Mutations in a nanobody directed against a DUF2093 domain-containing protein

The target is a DUF2093 domain-containing protein from Alphaproteobacteria.

Target sequence: MLPSGLPGEAKIKYLDADFEILKMGKFVICAVTNEQILLEDLKYWSVDLQEPYVDAEAAVKRWKEMQPTA

Starting nanobody, numbered sequentially rather than by an antibody scheme: QVQLVESGGGSVQAGGSLRLSCAASGSISSFFMMGWFRQAPGKEREGVAALFPDVDYTYYANSVKGRFTVSLDNAKNTVYLQMNSLKPEDTALYYCAAAHKRFLFGFEPENFKYWGQGTQVTVSA

Computed backbone of the complex, before any changes:
Amino acid sequence: MLPSGLPGEAKIKYLDADFEILKMGKFVICAVTNEQILLEDLKYWSVDLQEPYVDAEAAVKRWKEMQPTA
Amino acid sequence: QVQLVESGGGSVQAGGSLRLSCAASGSISSFFMMGWFRQAPGKEREGVAALFPDVDYTYYANSVKGRFTVSLDNAKNTVYLQMNSLKPEDTALYYCAAAHKRFLFGFEPENFKYWGQGTQVTVSA
């Protein structure tokens, strides 16, 4: 048992319909807000950028930043 | 499977208005983004306007800002495109499209899984 007991950050490959766990862990970090996202709560991500988002608002914020003609 | 069906296209004089409708056969709540694309003869399909069912935000291409309004009627599972102050350069085949909540970035055609058949809009000078 590790003294700190803190859950590890997972390493994820993001796909269109699902994601693959490359390295086991309990959470990922939202690329926009830096908040932790439990894997069980993960609903939004970008396949192109390979990054997760905590909610729809974070996903839309990144989407707006990535538009070349916005 | 979700089907998208456009309607409301037609011919109009410059300065006129049209409202396009896009009826969805399934629940709109499964989508991250819904929107309208258009394709003029000899040109690539381009994004026109989008909305995000879960967020109060709408996006417009610069060429249509202030003239077009995209909206959603959840009760009818229908997305609308109100087109005002139409110009001849708005002439194109207009498509409704939708993308899942596990979205791909970009307002590019390859990022959308569901497409309608298209509805023609023709604007005379």

All structures and binding effects described here are predicted by computation, not measured.

If the binder is given F52Y+Y59L+L104I, it will likely bind the target worse than the starting design. Originally, F52 in CDR2 rests against target V60 and W63, Y59 also meets W63, and L104 in CDR3 only grazes target D48. The mutant cannot be placed reliably, so its contacts are unknown. Adding a hydroxyl and removing a ring beside this hydrophobic patch may both be costly.

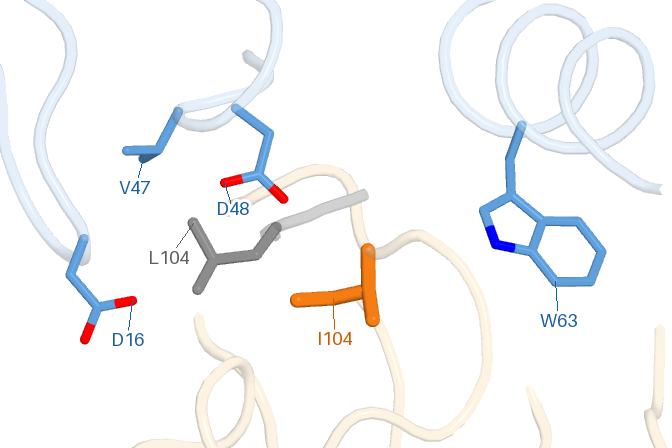
L104I is shown near target D16, V47, D48 and W63, with the old side chain gray, the new one orange and target residues blue. Here and below, any dashes link polar atoms that lie close in one sampled model; the description keeps to bonds found in a majority of the models.

If F31L+K101R+G106L is introduced, predicted binding stays about the same. Position 31 in CDR1 makes no lasting target contact with either side chain. In CDR3, R101 keeps the lysine's contact with target Y44 and adds K43, while L106, like the glycine, touches the target only lightly. Binder L104 gains contact with target A59, and the F105 backbone bonds to target Q67. These additions bring no net benefit, and the starting design is retained.

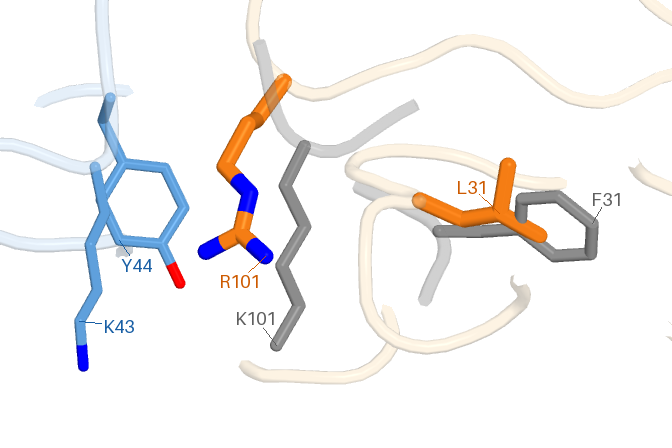
K101R and F31L are shown with target K43 and Y44.

After F52W+F103V+F105W, the binder shows a predicted loss in affinity relative to the starting design. F52 originally lies on target V60 and W63, F103 brushes target W45 and V47, and F105 sits among target S46, Y53, R62 and W63. No dependable binding position emerges for the mutant. The tryptophans may be too bulky for these sites, although their effects cannot be separated from that of F103V.

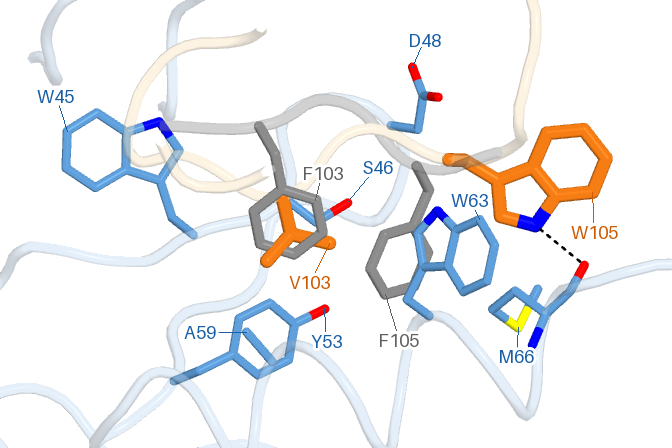
F105W and F103V are shown with target W45, S46, Y53 and W63.

Carrying M33I+F52Y+Y59M, the binder is predicted to interact more weakly than the starting design. All three original side chains touch target W63, and F52 also covers V60. The modelled complex is too uncertain to show what replaces these contacts. As in the first mutant, positions 52 and 59 change together, which suggests that at least one needs its original ring.

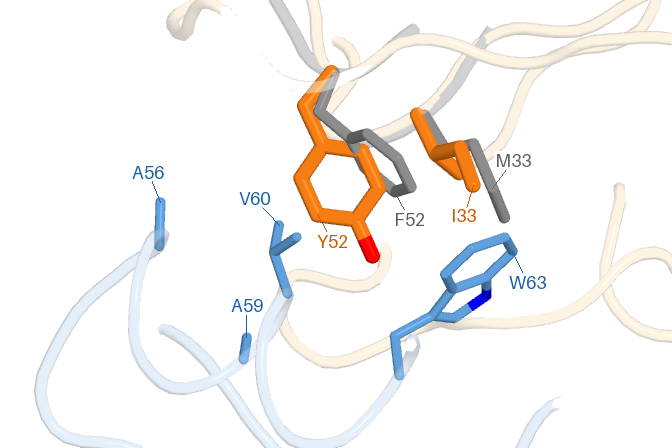
F52Y and M33I, laid onto the earlier design's pose, are shown with target A56, A59, V60 and W63.

The F103G+F105I mutant is predicted to bind more strongly than the starting design. Where F103 only skimmed target W45 and V47, G103 forms backbone-to-backbone hydrogen bonds with both. I105 keeps the phenylalanine's contacts with target S46, Y53 and W63 but loses R62. The backbones of binder R102 and G106 also gain bonds to target A17 and W63, respectively. Shedding bulk plausibly lets CDR3 approach closely enough to pair its main chain with the target's. Both mutations are carried forward in what becomes the best design so far.

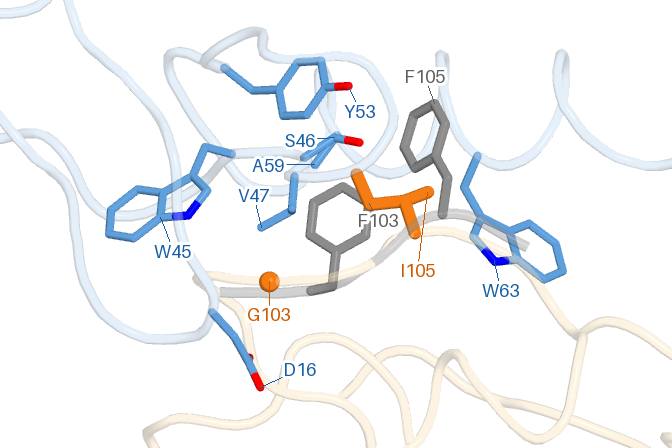
F105I and F103G are shown with target W45, S46, V47, Y53 and W63.

Given F32W+K101S+F107I, the binder will likely bind far worse than the best design so far. Beforehand, F32 in CDR1 covers target A59, V60 and W63, and F107 in CDR3 leans on W63. K101 lies along target Y44 and pairs its backbone with W45. The mutant has no trustworthy modelled position. Enlarging one side chain while shrinking two others may spoil the fit at several points.

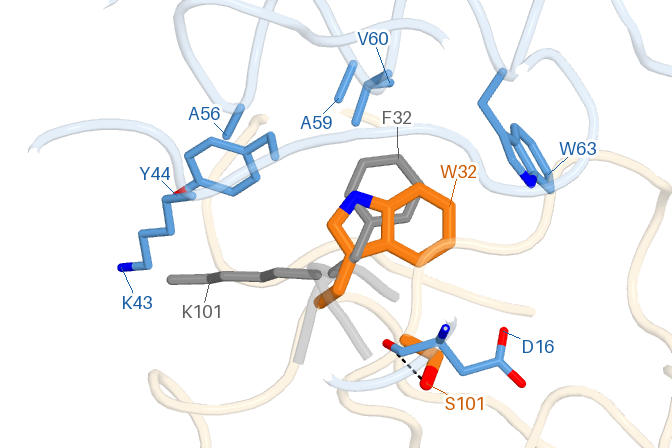
F32W and K101S are shown with target Y44, A59, V60 and W63.

If V55H+K101I+L104K is introduced, binding is expected to weaken greatly against the best design so far. V55 in CDR2 normally nestles against target A56, E57 and V60, K101 engages target Y44 and W45, and L104 meets target V47 and D48. A lysine might complement D48, but the mutant's placement is too doubtful to show this. A larger, polar histidine may suit the valine's site poorly.

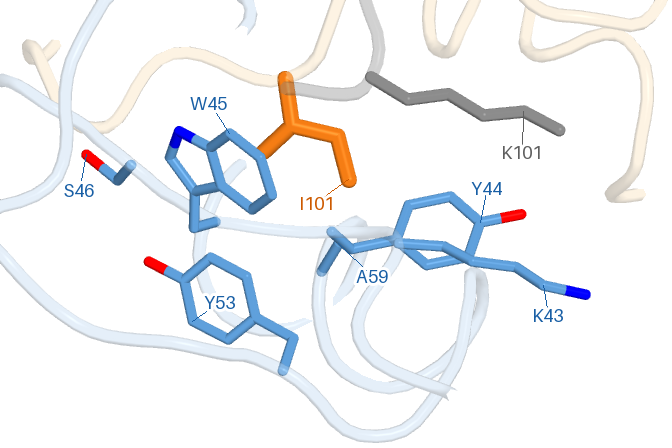
K101I, laid onto the earlier design's pose, is shown with target K43, Y44 and W45.

After K101R+G106L, the binder shows a large predicted loss in affinity relative to the best design so far. K101 and G106 previously make backbone hydrogen bonds to target W45 and W63, respectively, and the mutant yields no credible complex. The same pair was tolerated alongside F31L in the starting design. Its effect therefore appears to depend on context, perhaps because the remodelled CDR3 accommodates it less easily.

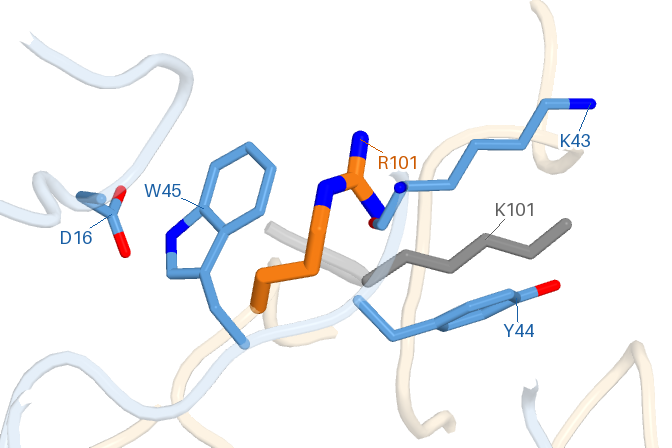
K101R is shown with target D16, K43, Y44 and W45.

Carrying R102H+L104G+G106R, the binder forms a stronger predicted interaction than the best design so far. H102 keeps the arginine's contacts with target A17 and W45 and exchanges a backbone bond with A17 for a hydrogen bond to the D16 backbone. G104 gives up most of the leucine's contact with target V47 and D48, while R106 forms a salt bridge with D48. Binder I105 now touches target L49 and bonds through its backbone to W63, as G106 did before, and binder N62 bonds to the target A70 backbone. Removing the leucine may open the acidic D48 to the arginine. All three mutations are kept.

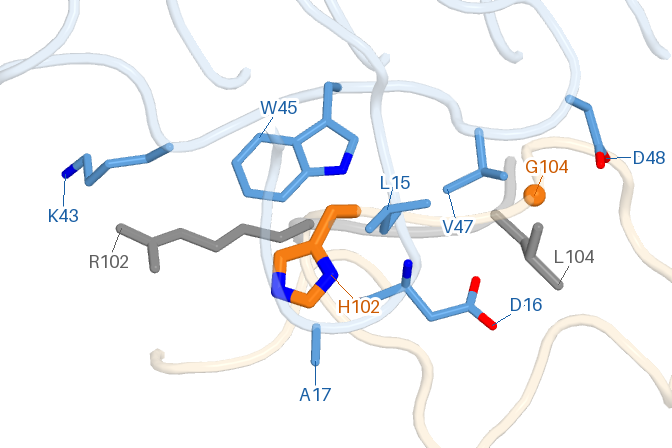
R102H and L104G are shown with target D16, A17, W45, V47 and D48.

The K101R+H102R+I105F mutant is predicted to bind less strongly than the best design so far. R101 retains target Y44 and touches K43, a like charge that already lay near the lysine. R102 stays on target W45 but loses A17 and the bond to D16. F105 trades target L49 for S46, Y53 and A59 and adds a backbone bond to D48. Its broader contact does not rescue the mutant, possibly because the histidine's hydrogen bond matters more.

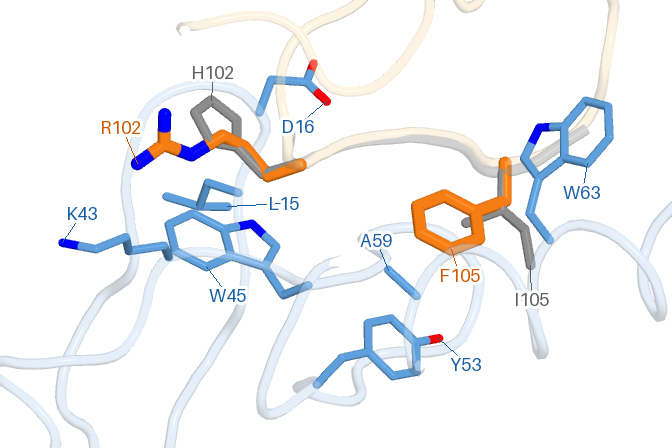
I105F and H102R are shown with target D16, W45, Y53, A59 and W63.

If the binder is given F32W+Y59L, it will likely bind far worse than the best design so far. F32 by now spans target Y44, A59, V60 and W63, and Y59 adjoins W63. The mutant cannot be positioned with confidence. Each mutation has already appeared in an unfavorable combination, consistent with limited room at position 32, a need for a ring at 59, or both.

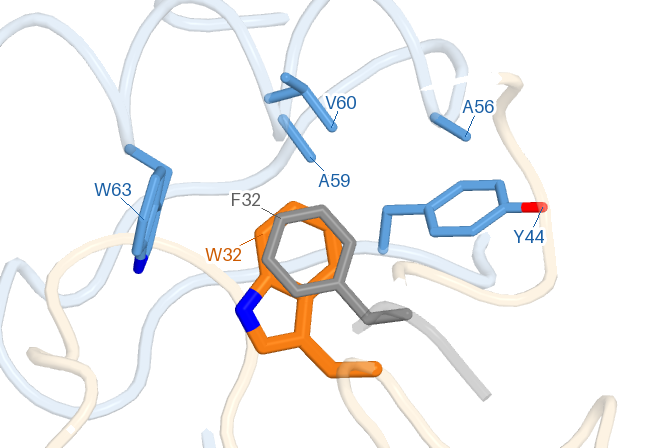
F32W is shown with target Y44, A56, A59, V60 and W63.

With F32L+K101P+H102T introduced, predicted binding weakens relative to the best design so far. L32 keeps target Y44 and A59 but no longer reaches V60 or W63. P101 still touches Y44, and T102 preserves the D16 bond and W45 contact while losing A17. Hydrogen bonds from binder D54, N62 and G103 to target Y44, A70 and W45, respectively, disappear. Leucine seems too small for its site, and proline may distort the CDR3 backbone.

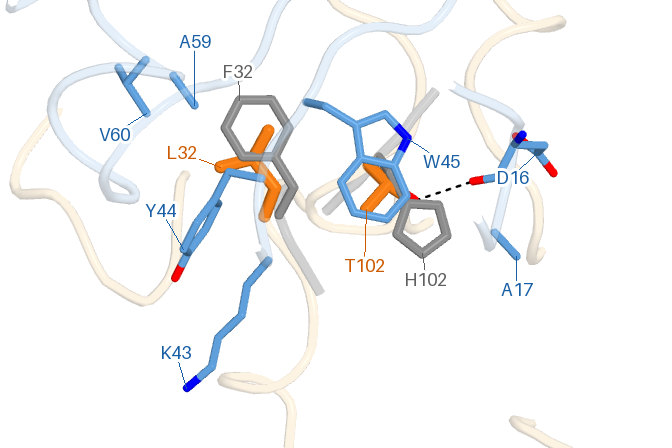
H102T and F32L are shown with target D16, A17, Y44, W45, A59 and V60.

After D54E+N111D, predicted affinity is about level with that of the best design so far. E54 in CDR2 keeps the aspartate's hydrogen bond to target Y44, so either acid appears able to serve. Where N111 in CDR3 lightly touched target D48, D111 places a like charge nearby. Binder G103 also loses its backbone bonds to target W45 and V47. The contacts do not explain why these changes cost so little, and neither mutation is adopted here.

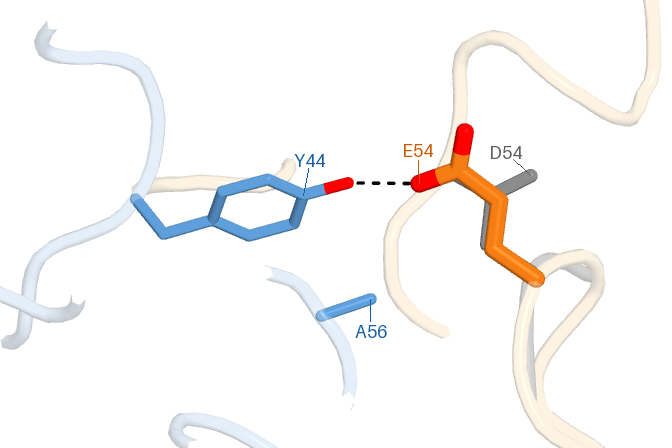
D54E is shown with target Y44 and A56.

Carrying Y57F+G104R+R106V, the binder forms a much weaker predicted interaction than the best design so far. F57 in CDR2 preserves the tyrosine's contacts with target V60, W63 and K64. V106 loses the salt bridge to target D48 and only skims W63, M66 and Q67, while R104 forms salt bridges with D16 and D48. Binder Y59 gains a bond to target T69, and binder N62 loses its bond to A70. The contacts do not readily explain so large a loss, but pairing with D48 is evidently not sufficient.

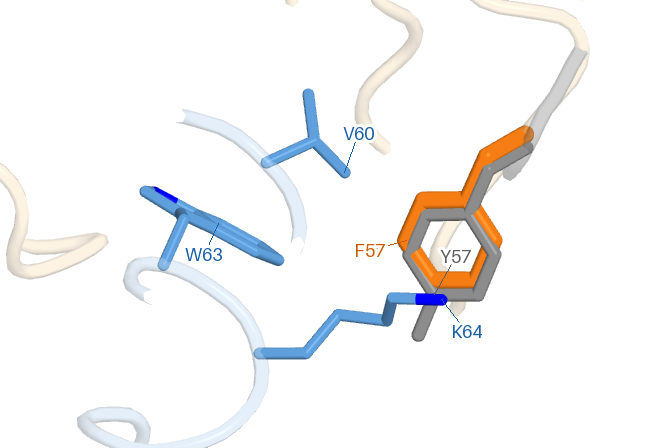
Y57F is shown with target V60, W63 and K64.

The M33I+H100G+N111D mutant is predicted to bind more strongly than the best design so far. I33 in CDR1 touches target W63 as the methionine did, position 100 in CDR3 remains without steady target contact, and D111 again lies near the like-charged D48. Binder Y59 gains target Q67, and H102 gains a bond to the target K43 backbone while leaving A17. Binder Y57 loses W63, and N62 loses its bond to A70. The mutated residues' own contacts do not explain the gain, though glycine may let the loop settle differently. All three mutations are carried forward.

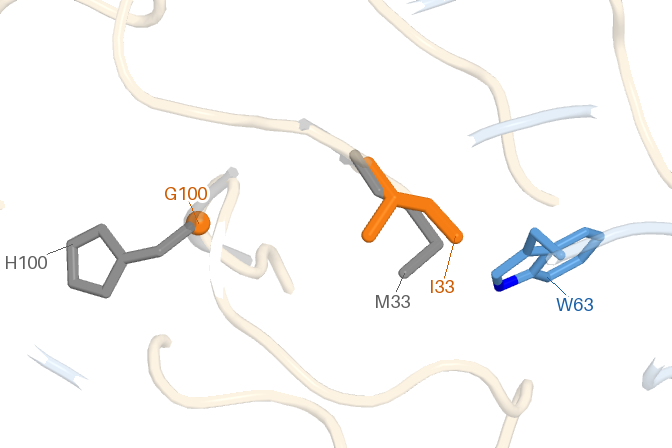
M33I and H100G are shown with target W63.

Given F32L+F52M+K101R, the binder will likely bind far worse than the best design so far. F32 and F52 previously share target V60 and W63, while K101 holds target Y44 and W45. No reliable arrangement is found for the mutant. Removing both rings from the same hydrophobic patch is a plausible cause, although K101R may contribute.

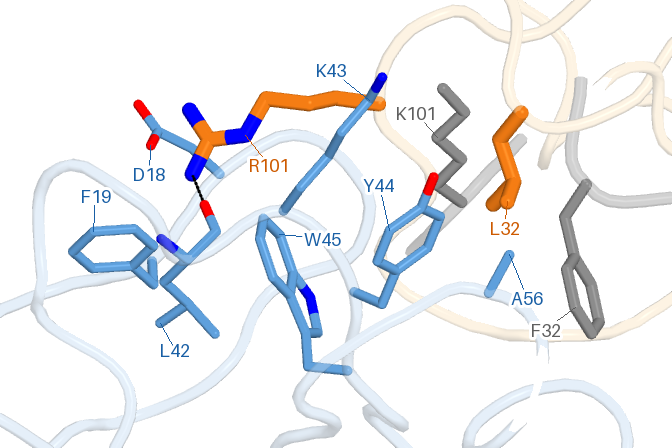
F32L and K101R are shown with target K43, Y44, W45 and A56.

If Y57D+H102L is introduced, binding is expected to weaken sharply against the best design so far. D57 replaces the tyrosine's contact with target V60 and K64 by a salt bridge to K64, to which the binder T58 backbone also bonds. L102 loses the hydrogen bonds to the target D16 and K43 backbones and only grazes W45. Binder F32 loses target W63, and K101 loses its backbone bond to W45. An exposed salt bridge apparently cannot offset these losses.

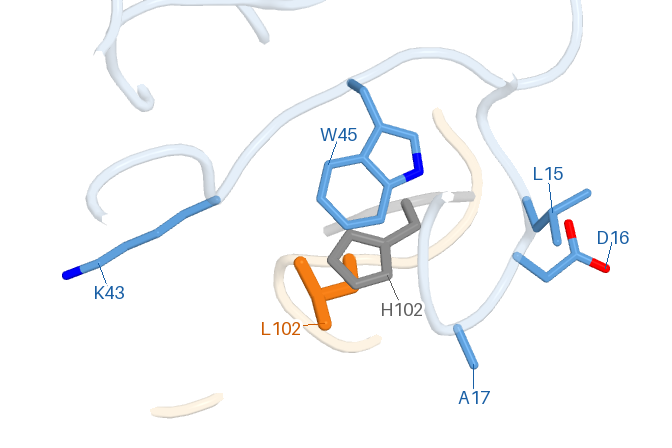
H102L is shown with target D16, A17, K43 and W45.

After F32Y+I33Q, the binder shows a large predicted loss in affinity relative to the best design so far. Y32 bonds to the target A59 backbone and still touches A59 and V60, but loses Y44 and W63. Q33 keeps the contact with target W63, and binder Y57 regains it, while K101 loses its backbone bond to target W45. Added polarity probably suits this hydrophobic surface poorly.

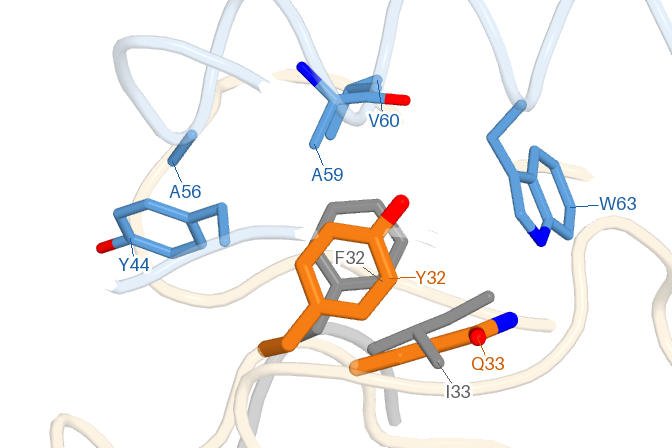
F32Y and I33Q are shown with target Y44, A59, V60 and W63.

The best design overall carries M33I+H100G+R102H+F103G+L104G+F105I+G106R+N111D. It is predicted to bind far better than the starting nanobody, and its interface is modelled with confidence.

Final sequence: QVQLVESGGGSVQAGGSLRLSCAASGSISSFFIMGWFRQAPGKEREGVAALFPDVDYTYYANSVKGRFTVSLDNAKNTVYLQMNSLKPEDTALYYCAAAGKHGGIRFEPEDFKYWGQGTQVTVSA

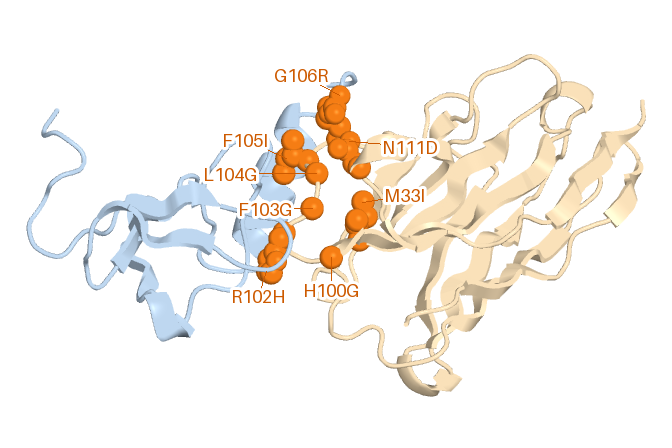
The final complex is shown with the target pale blue, the binder pale orange and the side chains that differ from the start as orange spheres.

The predictions favor a binder that covers the target helix around A59, V60 and W63 with hydrophobic side chains. Phenylalanine is preferred at binder positions 32 and 52, supported by I33, V55, Y57, Y59 and F107. Isoleucine suits position 105, against target L49, R62, W63 and M66. Along the target's loops, the predictions favor an acid at binder position 54 for Y44, lysine at 101 beside Y44 and W45, and a hydrogen-bonding histidine at 102 for the D16 and K43 backbones. Glycines at 100, 103 and 104 and arginine at 106 accompany the gains, although the G103 hydrogen bonds and R106 salt bridge are not among the final model's main contacts.

The predictions disfavor resizing or adding polarity to F32 and F52, removing the Y59 ring, and replacing K101 once CDR3 is remodelled. They also disfavor giving up hydrophobic cover and bonds to the target backbone for new salt bridges. Because every mutant combines several mutations, these preferences are inferred from groups of changes.